# Reading a nanobody interface with a PqqD family protein

The target, a PqqD family protein from Lachnospiraceae: MERDEKSSVTLSSSETQEHLPEGTKEENVRVFRANPNFLLREVAGESVLVPVGEAGMFENSVISLNETCSFLWKLFQEPRSAEDVIAEARKEYSDPDGEMEQGIKDFIREYLQYGLLKEE

The starting nanobody (VHH): QGQLVESGGGLVQPGGSLRLSCADAGDTSGVIYMAWYRQAPGKERELVAKIYSDGSIEYADFVKGRFTISRDNAKSTLYLQMNSLKPEDTAMYYCARYQGDGRLIYRYYWGQGTRVTVSA

Modelled complex:
């Protein structure tokens, strides 16, 4: 399945089969990626985002990421939906309190609000 | 906003003293700590001292009681009293603020620095 074809598959995705109404899902599926103006660096055991282009409100600063935020940031180096990222996180982390899905949605919402993620 | 302006650097003889100041005109809600860093030519920036919002203080090992960090909240100013200065203390000194924005975004801010030169 080619990611570069997802935006152009709307006509082929109009089929009514449950896996092929996925073109309708793809038209409704929000996809996000990391803002390329921020670069992830590992410095002395800390993960930070360093502005490498127009930074807006983050000028003269770097953003500190904990382990979970760094993991999510790395996944968004390629365009991904919230559902894709939730699935990947379930492979790496347990979710004993049932908070993972909402936590990832909160990450996406806040990082979009601050311009760290971009919607495609 | 998050501007930090350092002052008080200069040329001093070994054994002398300097007091660095850092004016912080930004909104300090969410501040976790403020700190002084230094960077000598050809070296990486290193922590000198930090003071947490609860008043607790940490010093780098090389300080060995020679420097004192303090904060005047009424003036929104951070200080570094530097005594018994050595040539090895020659560096650019930076004020820094570490703060949270929202739930998931943590930032380091720093100023442009003030130069300290210790030589005969």
């Amino acid at each position: 399945m080619e990611r570069d074809e997802k935006s152009s598959v709307t006509l082929s995705s109009s089929e009514t089969q449950e896996h092929l109404p996925e073109g309708t899902k793809e038209e409704n599926v929000r996809v996000f990626r990391a803002n390329p103006n921020f670069l992830l660096r590992e410095v002395a055991g800390e993960s930070v985002l360093v502005p490498v282009g127009e930074a807006g409100m983050f000028e003269n600063s770097v953003i500190s990421l904990n382990e979970t935020c760094s993991f999510l940031w790395k996944l968004f180096q390629e365009p991904r939906s919230a559902e894709d990222v939730i699935a990947e996180a379930r492979k790496e982390y347990s979710d004993p309190d049932g908070e993972m899905e909402q936590g990832i949605k909160d990450f996406i919402r806040e990082y979009l609000q601050y311009g760290l993620l971009k919607e495609e | 906003q998050g501007q930090l302006v350092e002052s008080g650097g200069g040329l001093v003889q070994p054994g002398g003293s300097l007091r660095l100041s850092c004016a912080d005109a930004g909104d300090t809600s969410g501040v976790i700590y403020m700190a002084w860093y230094r960077q000598a030519p050809g070296k990486e920036r290193e922590l000198v001292a930090k003071i947490y919002s609860d008043g607790s203080i940490e010093y780098a090992d090389f300080v060995k009681g020679r420097f004192t960090i303090s904060r005047d909240n009424a003036k929104s100013t951070l200080y570094l009293q530097m005594n018994s200065l050595k040539p090895e203390d020659t560096a650019m000194y930076y004020c820094a603020r570490y703060q949270g924005d929202g739930r998931l975004i943590y930032r380091y801010y720093w100023g442009q620095g003030t130069r300290v030169t210790v030589s005969a």

The site spans a target strand (S61 to S64), loop residues M57 to N60 and L116, and helical residues D106, F107, E110, Y111 and Y114. The nanobody meets it mainly through CDR3. Numbering is sequential along each chain and follows no antibody scheme.

Every structure and outcome here is computed, not measured. Each variant makes replacements in the template, the best nanobody so far, and is compared with it.

## Variant 1

Q: What does I105L+Y106F+Y109G do in CDR3?

A: It is predicted to be very damaging. In the template, I105 nestles among target F58, E110, Y111, Y114 and L116, Y106 pairs backbones with target S64, and Y109 touches target S61. The variant cannot be placed reliably, and no single replacement can be blamed.

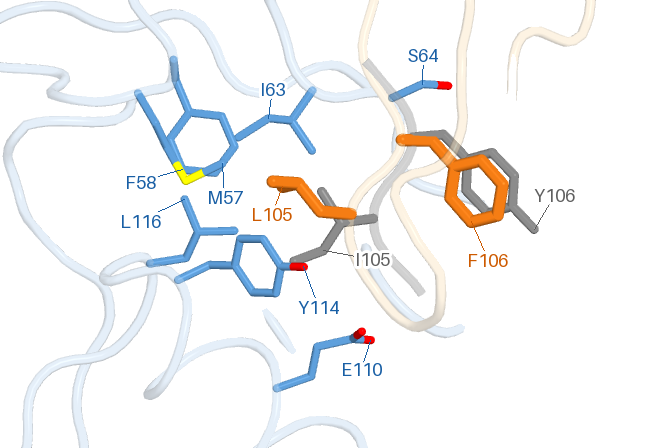
I105L+Y106F near target F58, S64 and Y114, with old side chains gray, new ones orange and target residues blue. Throughout, dashed lines are the polar contacts of just the one model drawn; only those that persist from model to model count as bonds in the text.

## Variant 2

Q: How does Y109W, a larger ring in CDR3, fare?

A: It is predicted to be tolerated, without gain, so the template stays. Tryptophan rests against target S61 as tyrosine does, while binder I105 loses touch with target L116.

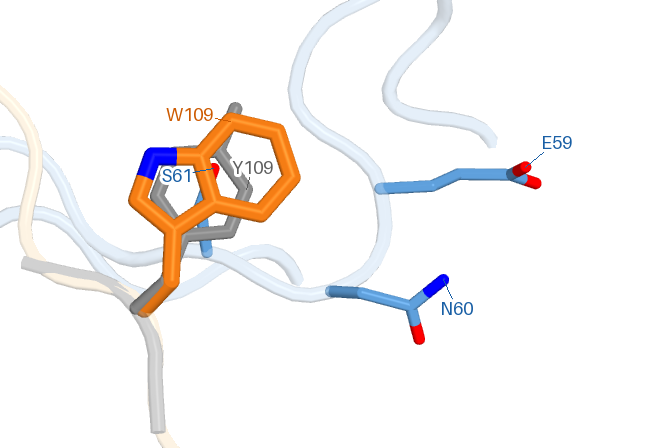
Y109W beside target E59, N60 and S61.

## Variant 3

Q: What follows from R107L+Y108T in CDR3?

A: The modelled interface deteriorates sharply, leaving no dependable pose. Template R107 hydrogen-bonds to the backbone of target M57 and lies against target F58 and I63, while binder Y108 pairs backbones with target V62. Leucine's side chain cannot hydrogen-bond, a possible cause, though the two replacements are not separated.

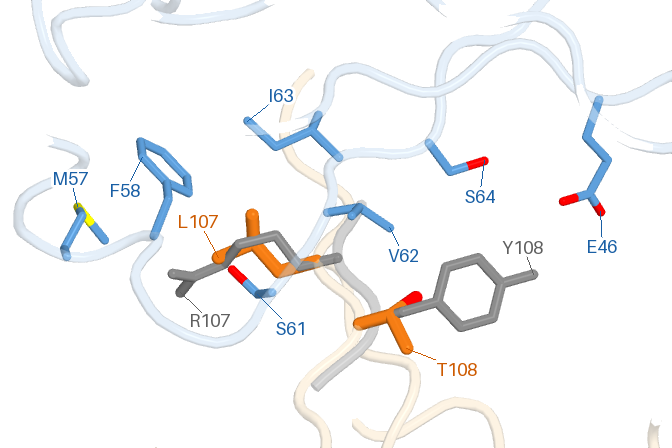
R107L+Y108T with target M57, F58, V62 and I63.

## Variant 4

Q: What happens when G102N adds a side chain to CDR3?

A: The variant scores about level with the template and is not kept. Glycine only grazes target E110 and Y114, whereas asparagine hydrogen-bonds to E110. Losses may offset this: the backbones of binder R103 and L104 release that glutamate, and L104 leaves target F107.

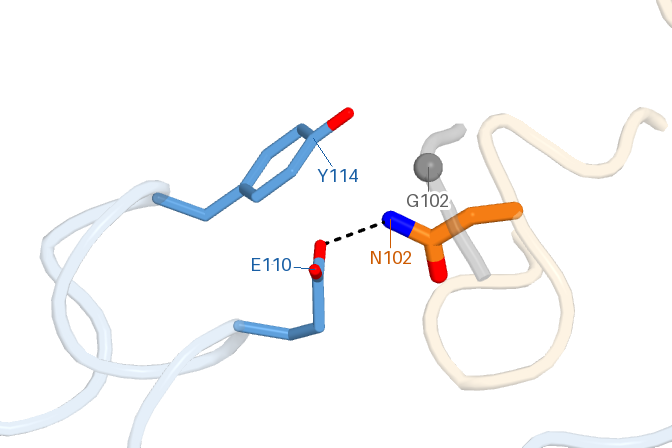
G102N with target E110 and Y114.

## Variant 5

Q: How does Y98F+R107G+Y108F, all in CDR3, compare?

A: It scores far below the template, and its placement is uncertain. Both binder tyrosines, which touch target S64 in the template, lose their hydroxyls. Glycine removes the side chain that reaches target M57, F58 and I63, and may also loosen the loop.

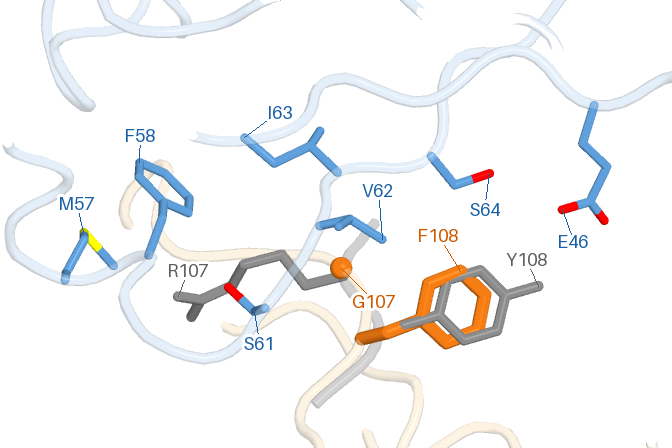
R107G+Y108F near target M57, F58, V62 and S64.

## Variant 6

Q: What does the CDR3 charge reversal R107D do alone?

A: It is predicted to diminish binding greatly, and no convincing complex emerges. Aspartate is short and cannot donate arginine's hydrogen bond to the target M57 backbone. Losing that reach and bond may also underlie the leucine and glycine results.

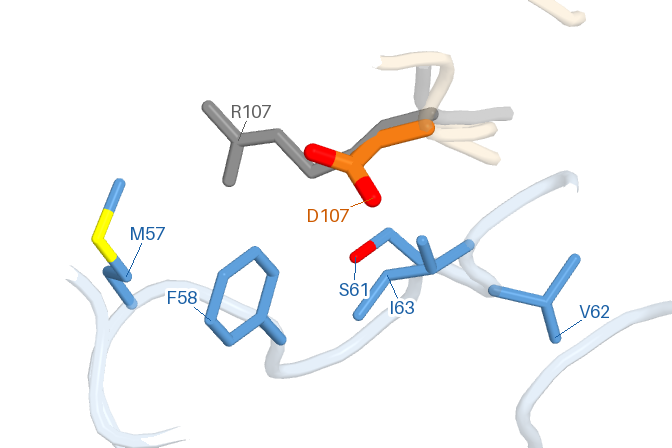
R107D with target M57, F58 and I63.

## Variant 7

Q: What about R103K, which keeps a positive charge in CDR3?

A: Predicted binding is essentially unchanged, and the template stands. Lysine retains the backbone hydrogen bond to target E110 but drops the salt bridge with target D106, suggesting that this bridge contributes little.

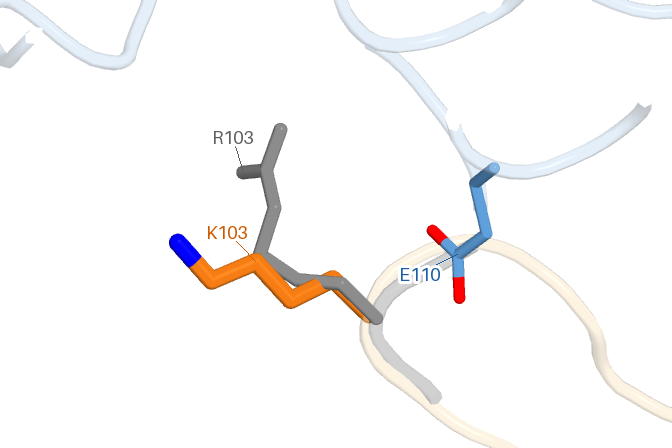
R103K beside target E110.

## Variant 8

Q: How does Y108R+Y109M, at the end of CDR3, turn out?

A: It scores below the template. The two tyrosines lie along target S61, V62 and S64, and flexible side chains replace both. With no trustworthy pose, contacts cannot explain the decline.

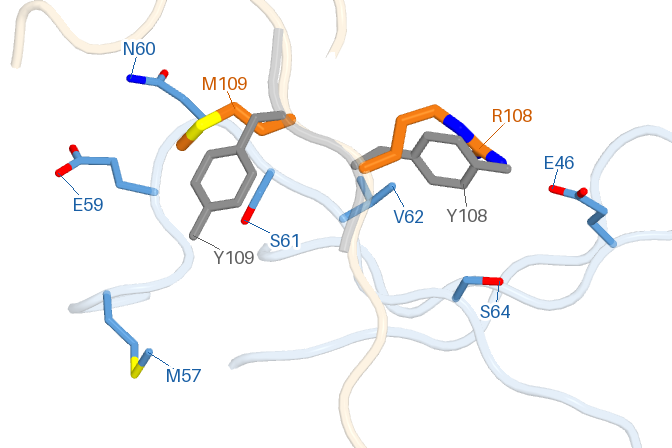
Y108R+Y109M along target N60, S61, V62 and S64.

## Variant 9

Q: What is the effect of G102M+I105L in CDR3?

A: The pair is predicted to be severely damaging, with no settled binding position. Methionine adds bulk where glycine skims target E110 and Y114. Leucine branches differently from isoleucine and may fit poorly among target F58, Y111 and Y114. Either could be responsible.

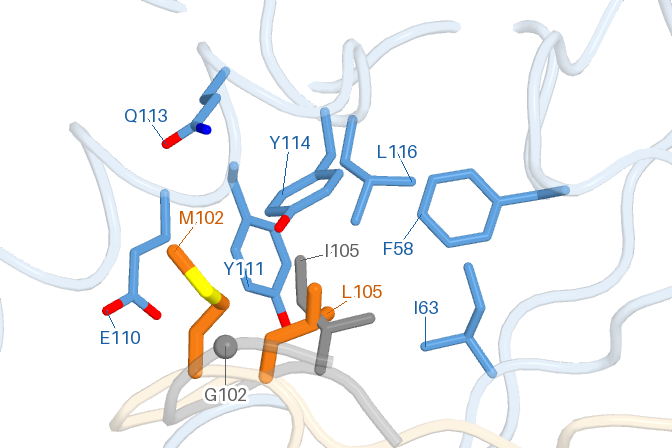
G102M+I105L among target F58, E110, Y111 and Y114.

## Variant 10

Q: Where does the CDR3 combination D101N+G102H+Y108W rank?

A: It falls far below the template. It neutralizes binder D101 beside target Y114, adds a ring at 102, and enlarges the ring lying on target V62 and S64. Crowding is conceivable, but the modelled complex is too uncertain to show it.

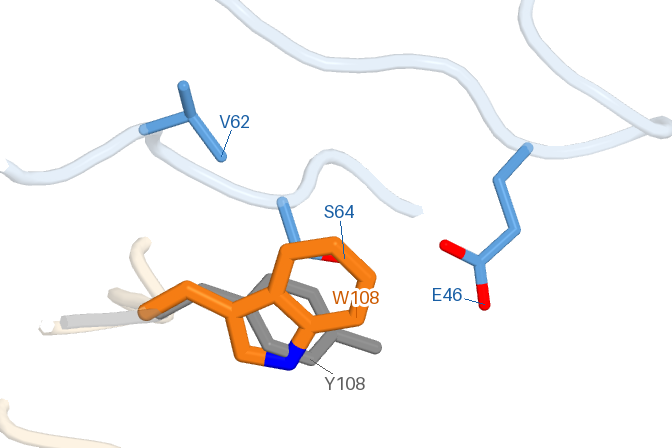
Y108W with target E46, V62 and S64.

## Variant 11

Q: How does CDR3 respond to D101P+G102R+I105F?

A: The modelled interface deteriorates badly, and no reliable arrangement remains. Proline constrains the loop near target Y114, arginine replaces a flexible glycine, and phenylalanine may be too large for isoleucine's place by target F58 and Y111. Their separate effects are unknown.

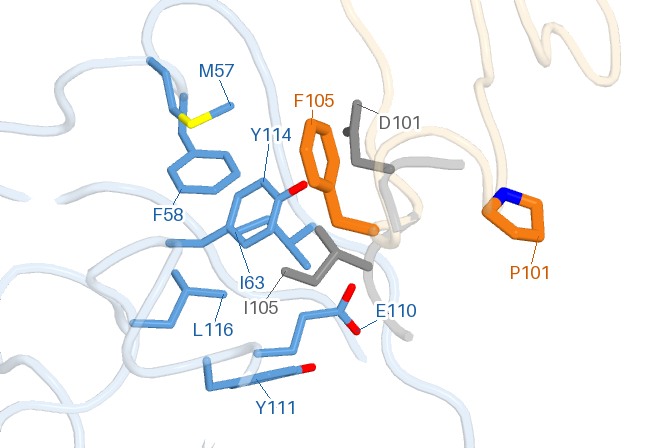
D101P+I105F near target M57, F58, Y111 and Y114.

## Variant 12

Q: What comes of I32V+Y109L, in CDR1 and CDR3?

A: The modelled interface improves, and this becomes the template. Binder L109 touches target N60, whereas tyrosine touches S61, and neither residue at 32 holds a lasting contact. Binder Y98 gains hydrogen bonds to the backbone of target E5 and K6, while packing on target F107 and V62 is lost. Neither replacement can take sole credit.

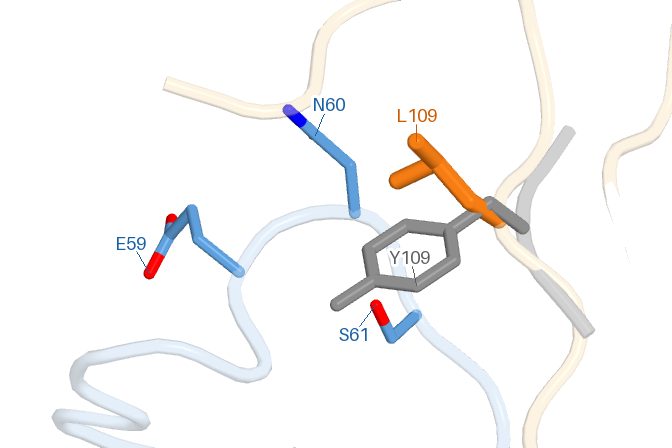
Y109L beside target E59, N60 and S61.

## Variant 13

Q: What does D101I do in CDR3?

A: It is predicted to boost binding and is carried forward. Both side chains touch target M57 and Y114, but these largely nonpolar neighbours probably suit isoleucine better than a charged carboxylate. Elsewhere, binder D54 gains a salt bridge with target R3, and the I105 backbone bonds to target E110. Binder G102 and R107 lose contacts with target Y114 and F58, respectively.

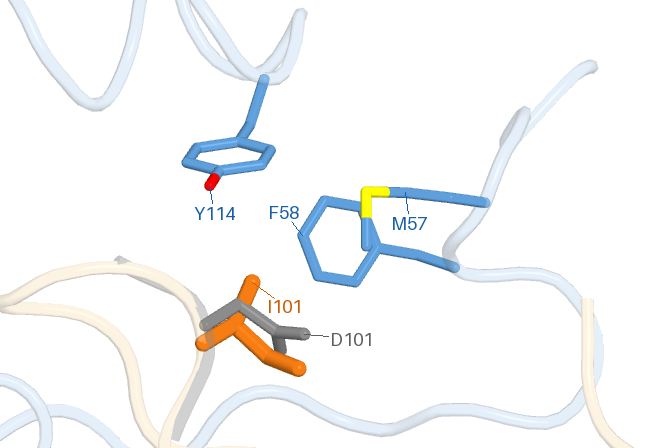
D101I with target M57, F58 and Y114.

## Variant 14

Q: How does Y52F+Y98R+Y108F, spanning CDR2 and CDR3, fare?

A: It scores far below the template. Binder positions 52, 54 and 56 all let go of target R3. Binder R98 hydrogen-bonds to target S64 but lacks tyrosine's hold on target E5, and F108 has no hydroxyl to bond with target E46. These losses may outweigh new packing by binder L104 and R107.

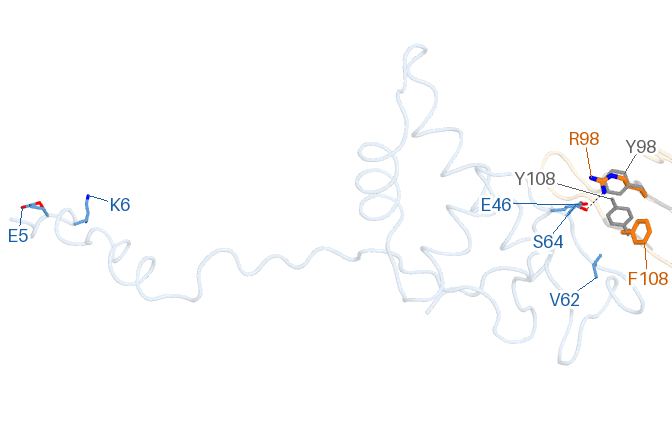
Y98R+Y108F near target E5, E46, V62 and S64.

## Variant 15

Q: What results from K50N+Y98I+Y108R, in the same two loops?

A: It is predicted to diminish binding sharply. Binder position 50 loses its salt bridge with target D4, and 98 its contacts with target E5 and S64. Binder R108 keeps its backbone pairing and turns a hydrogen bond with target E46 into a salt bridge, apparently too little to compensate.

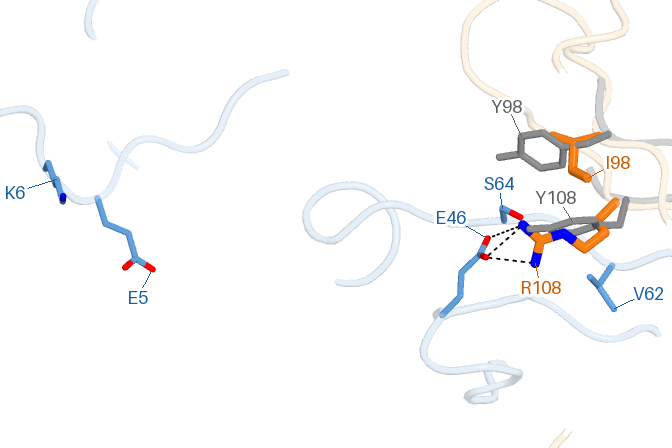
Y98I+Y108R with target E5, E46, V62 and S64.

## Variant 16

Q: What happens with Y106P in CDR3?

A: It is predicted to be highly damaging, leaving no credible pose. Template Y106 contacts target E5, K6 and S7 and pairs backbones with target S64. Proline lacks an amide hydrogen and restricts the backbone, so it probably disrupts that pairing.

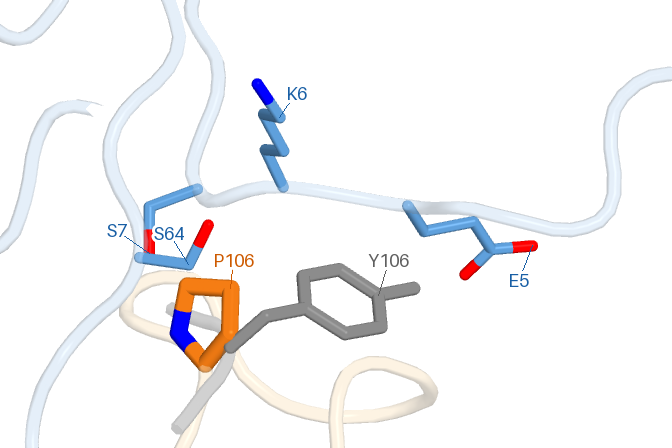
Y106P near target E5, K6, S7 and S64.

## Variant 17

Q: How does V32I+Y106F+Y108T, in CDR1 and CDR3, compare?

A: It is predicted to be advantageous and becomes the template. Binder F106 and T108 keep their backbone bonds to target S64 and V62, the restored I32 makes no steady contact, and L104 regains target F107. Contacts with target R3, E5 to S7 and E46 are shed, suggesting they are dispensable. The contacts do not clearly explain the gain.

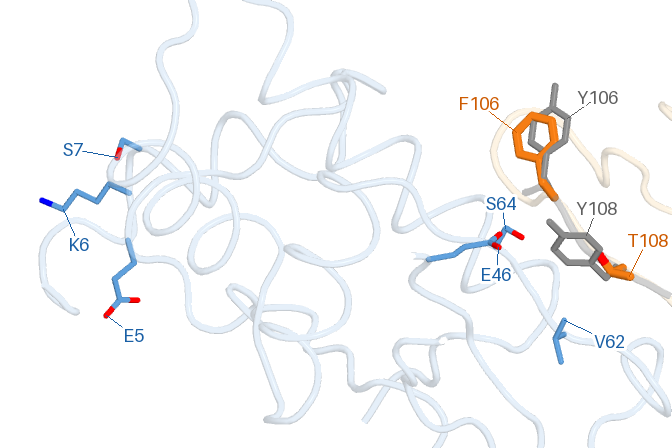
Y106F+Y108T with target E5, E46, V62 and S64.

## Variant 18

Q: What does I101T+R107H+L109I do in CDR3?

A: The modelled interface deteriorates greatly, and the binder shifts. Its residue 101 leaves target M57 and Y114 for D106. Binder H107 bonds to target E110 in place of arginine's partners M57 and S61, and I109 leaves target N60, only brushing F58 and Y114. Arginine's loss fits earlier results but is not isolated here.

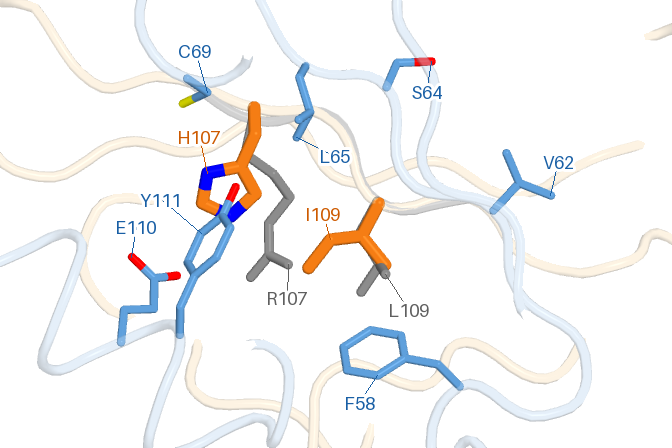
R107H+L109I with target F58, V62, E110 and Y111.

## What this target wants

The best design is variant 17, which carries D101I+Y106F+Y108T+Y109L relative to the start and scores far above it.

Its sequence: QGQLVESGGGLVQPGGSLRLSCADAGDTSGVIYMAWYRQAPGKERELVAKIYSDGSIEYADFVKGRFTISRDNAKSTLYLQMNSLKPEDTAMYYCARYQGIGRLIFRTLWGQGTRVTVSA

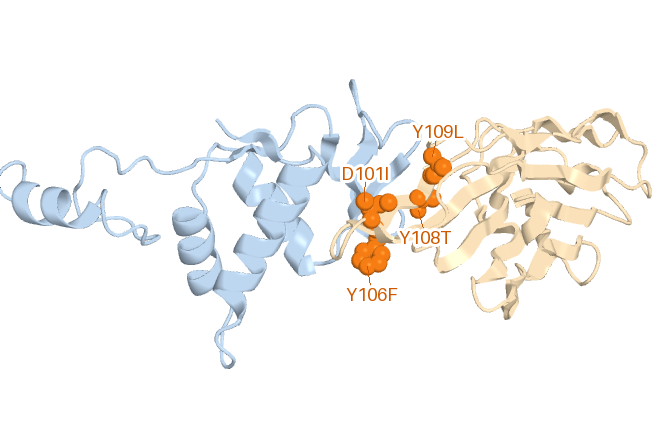
The final complex, with the target pale blue, the binder pale orange and side chains that differ from the start as orange spheres.

The predictions favor a binder backbone that runs along the target strand, with positions 106, 108 and framework W110 bonding to target S64, V62 and N60. Phenylalanine at 106 and threonine at 108 suit this arrangement together, alongside leucine at 109, though none is tested alone.

They also favor nonpolar side chains facing the target's helix and loop: isoleucine at 101 against M57 and Y114, leucine at 104 against F107, and isoleucine at 105 among F58, I63, Y111, Y114 and L116. The binder backbone at 103 to 105 bonds to target E110, and arginine at 107 supplies a long hydrogen-bond donor for target M57 and S61. Lysine can stand in at 103.

The clearest things to avoid are proline at 106 and aspartate at 107. Every variant replacing binder Y98, I105 or R107 scores far lower, so the predictions favor keeping all three, although the evidence for Y98 and I105 comes only from combined replacements.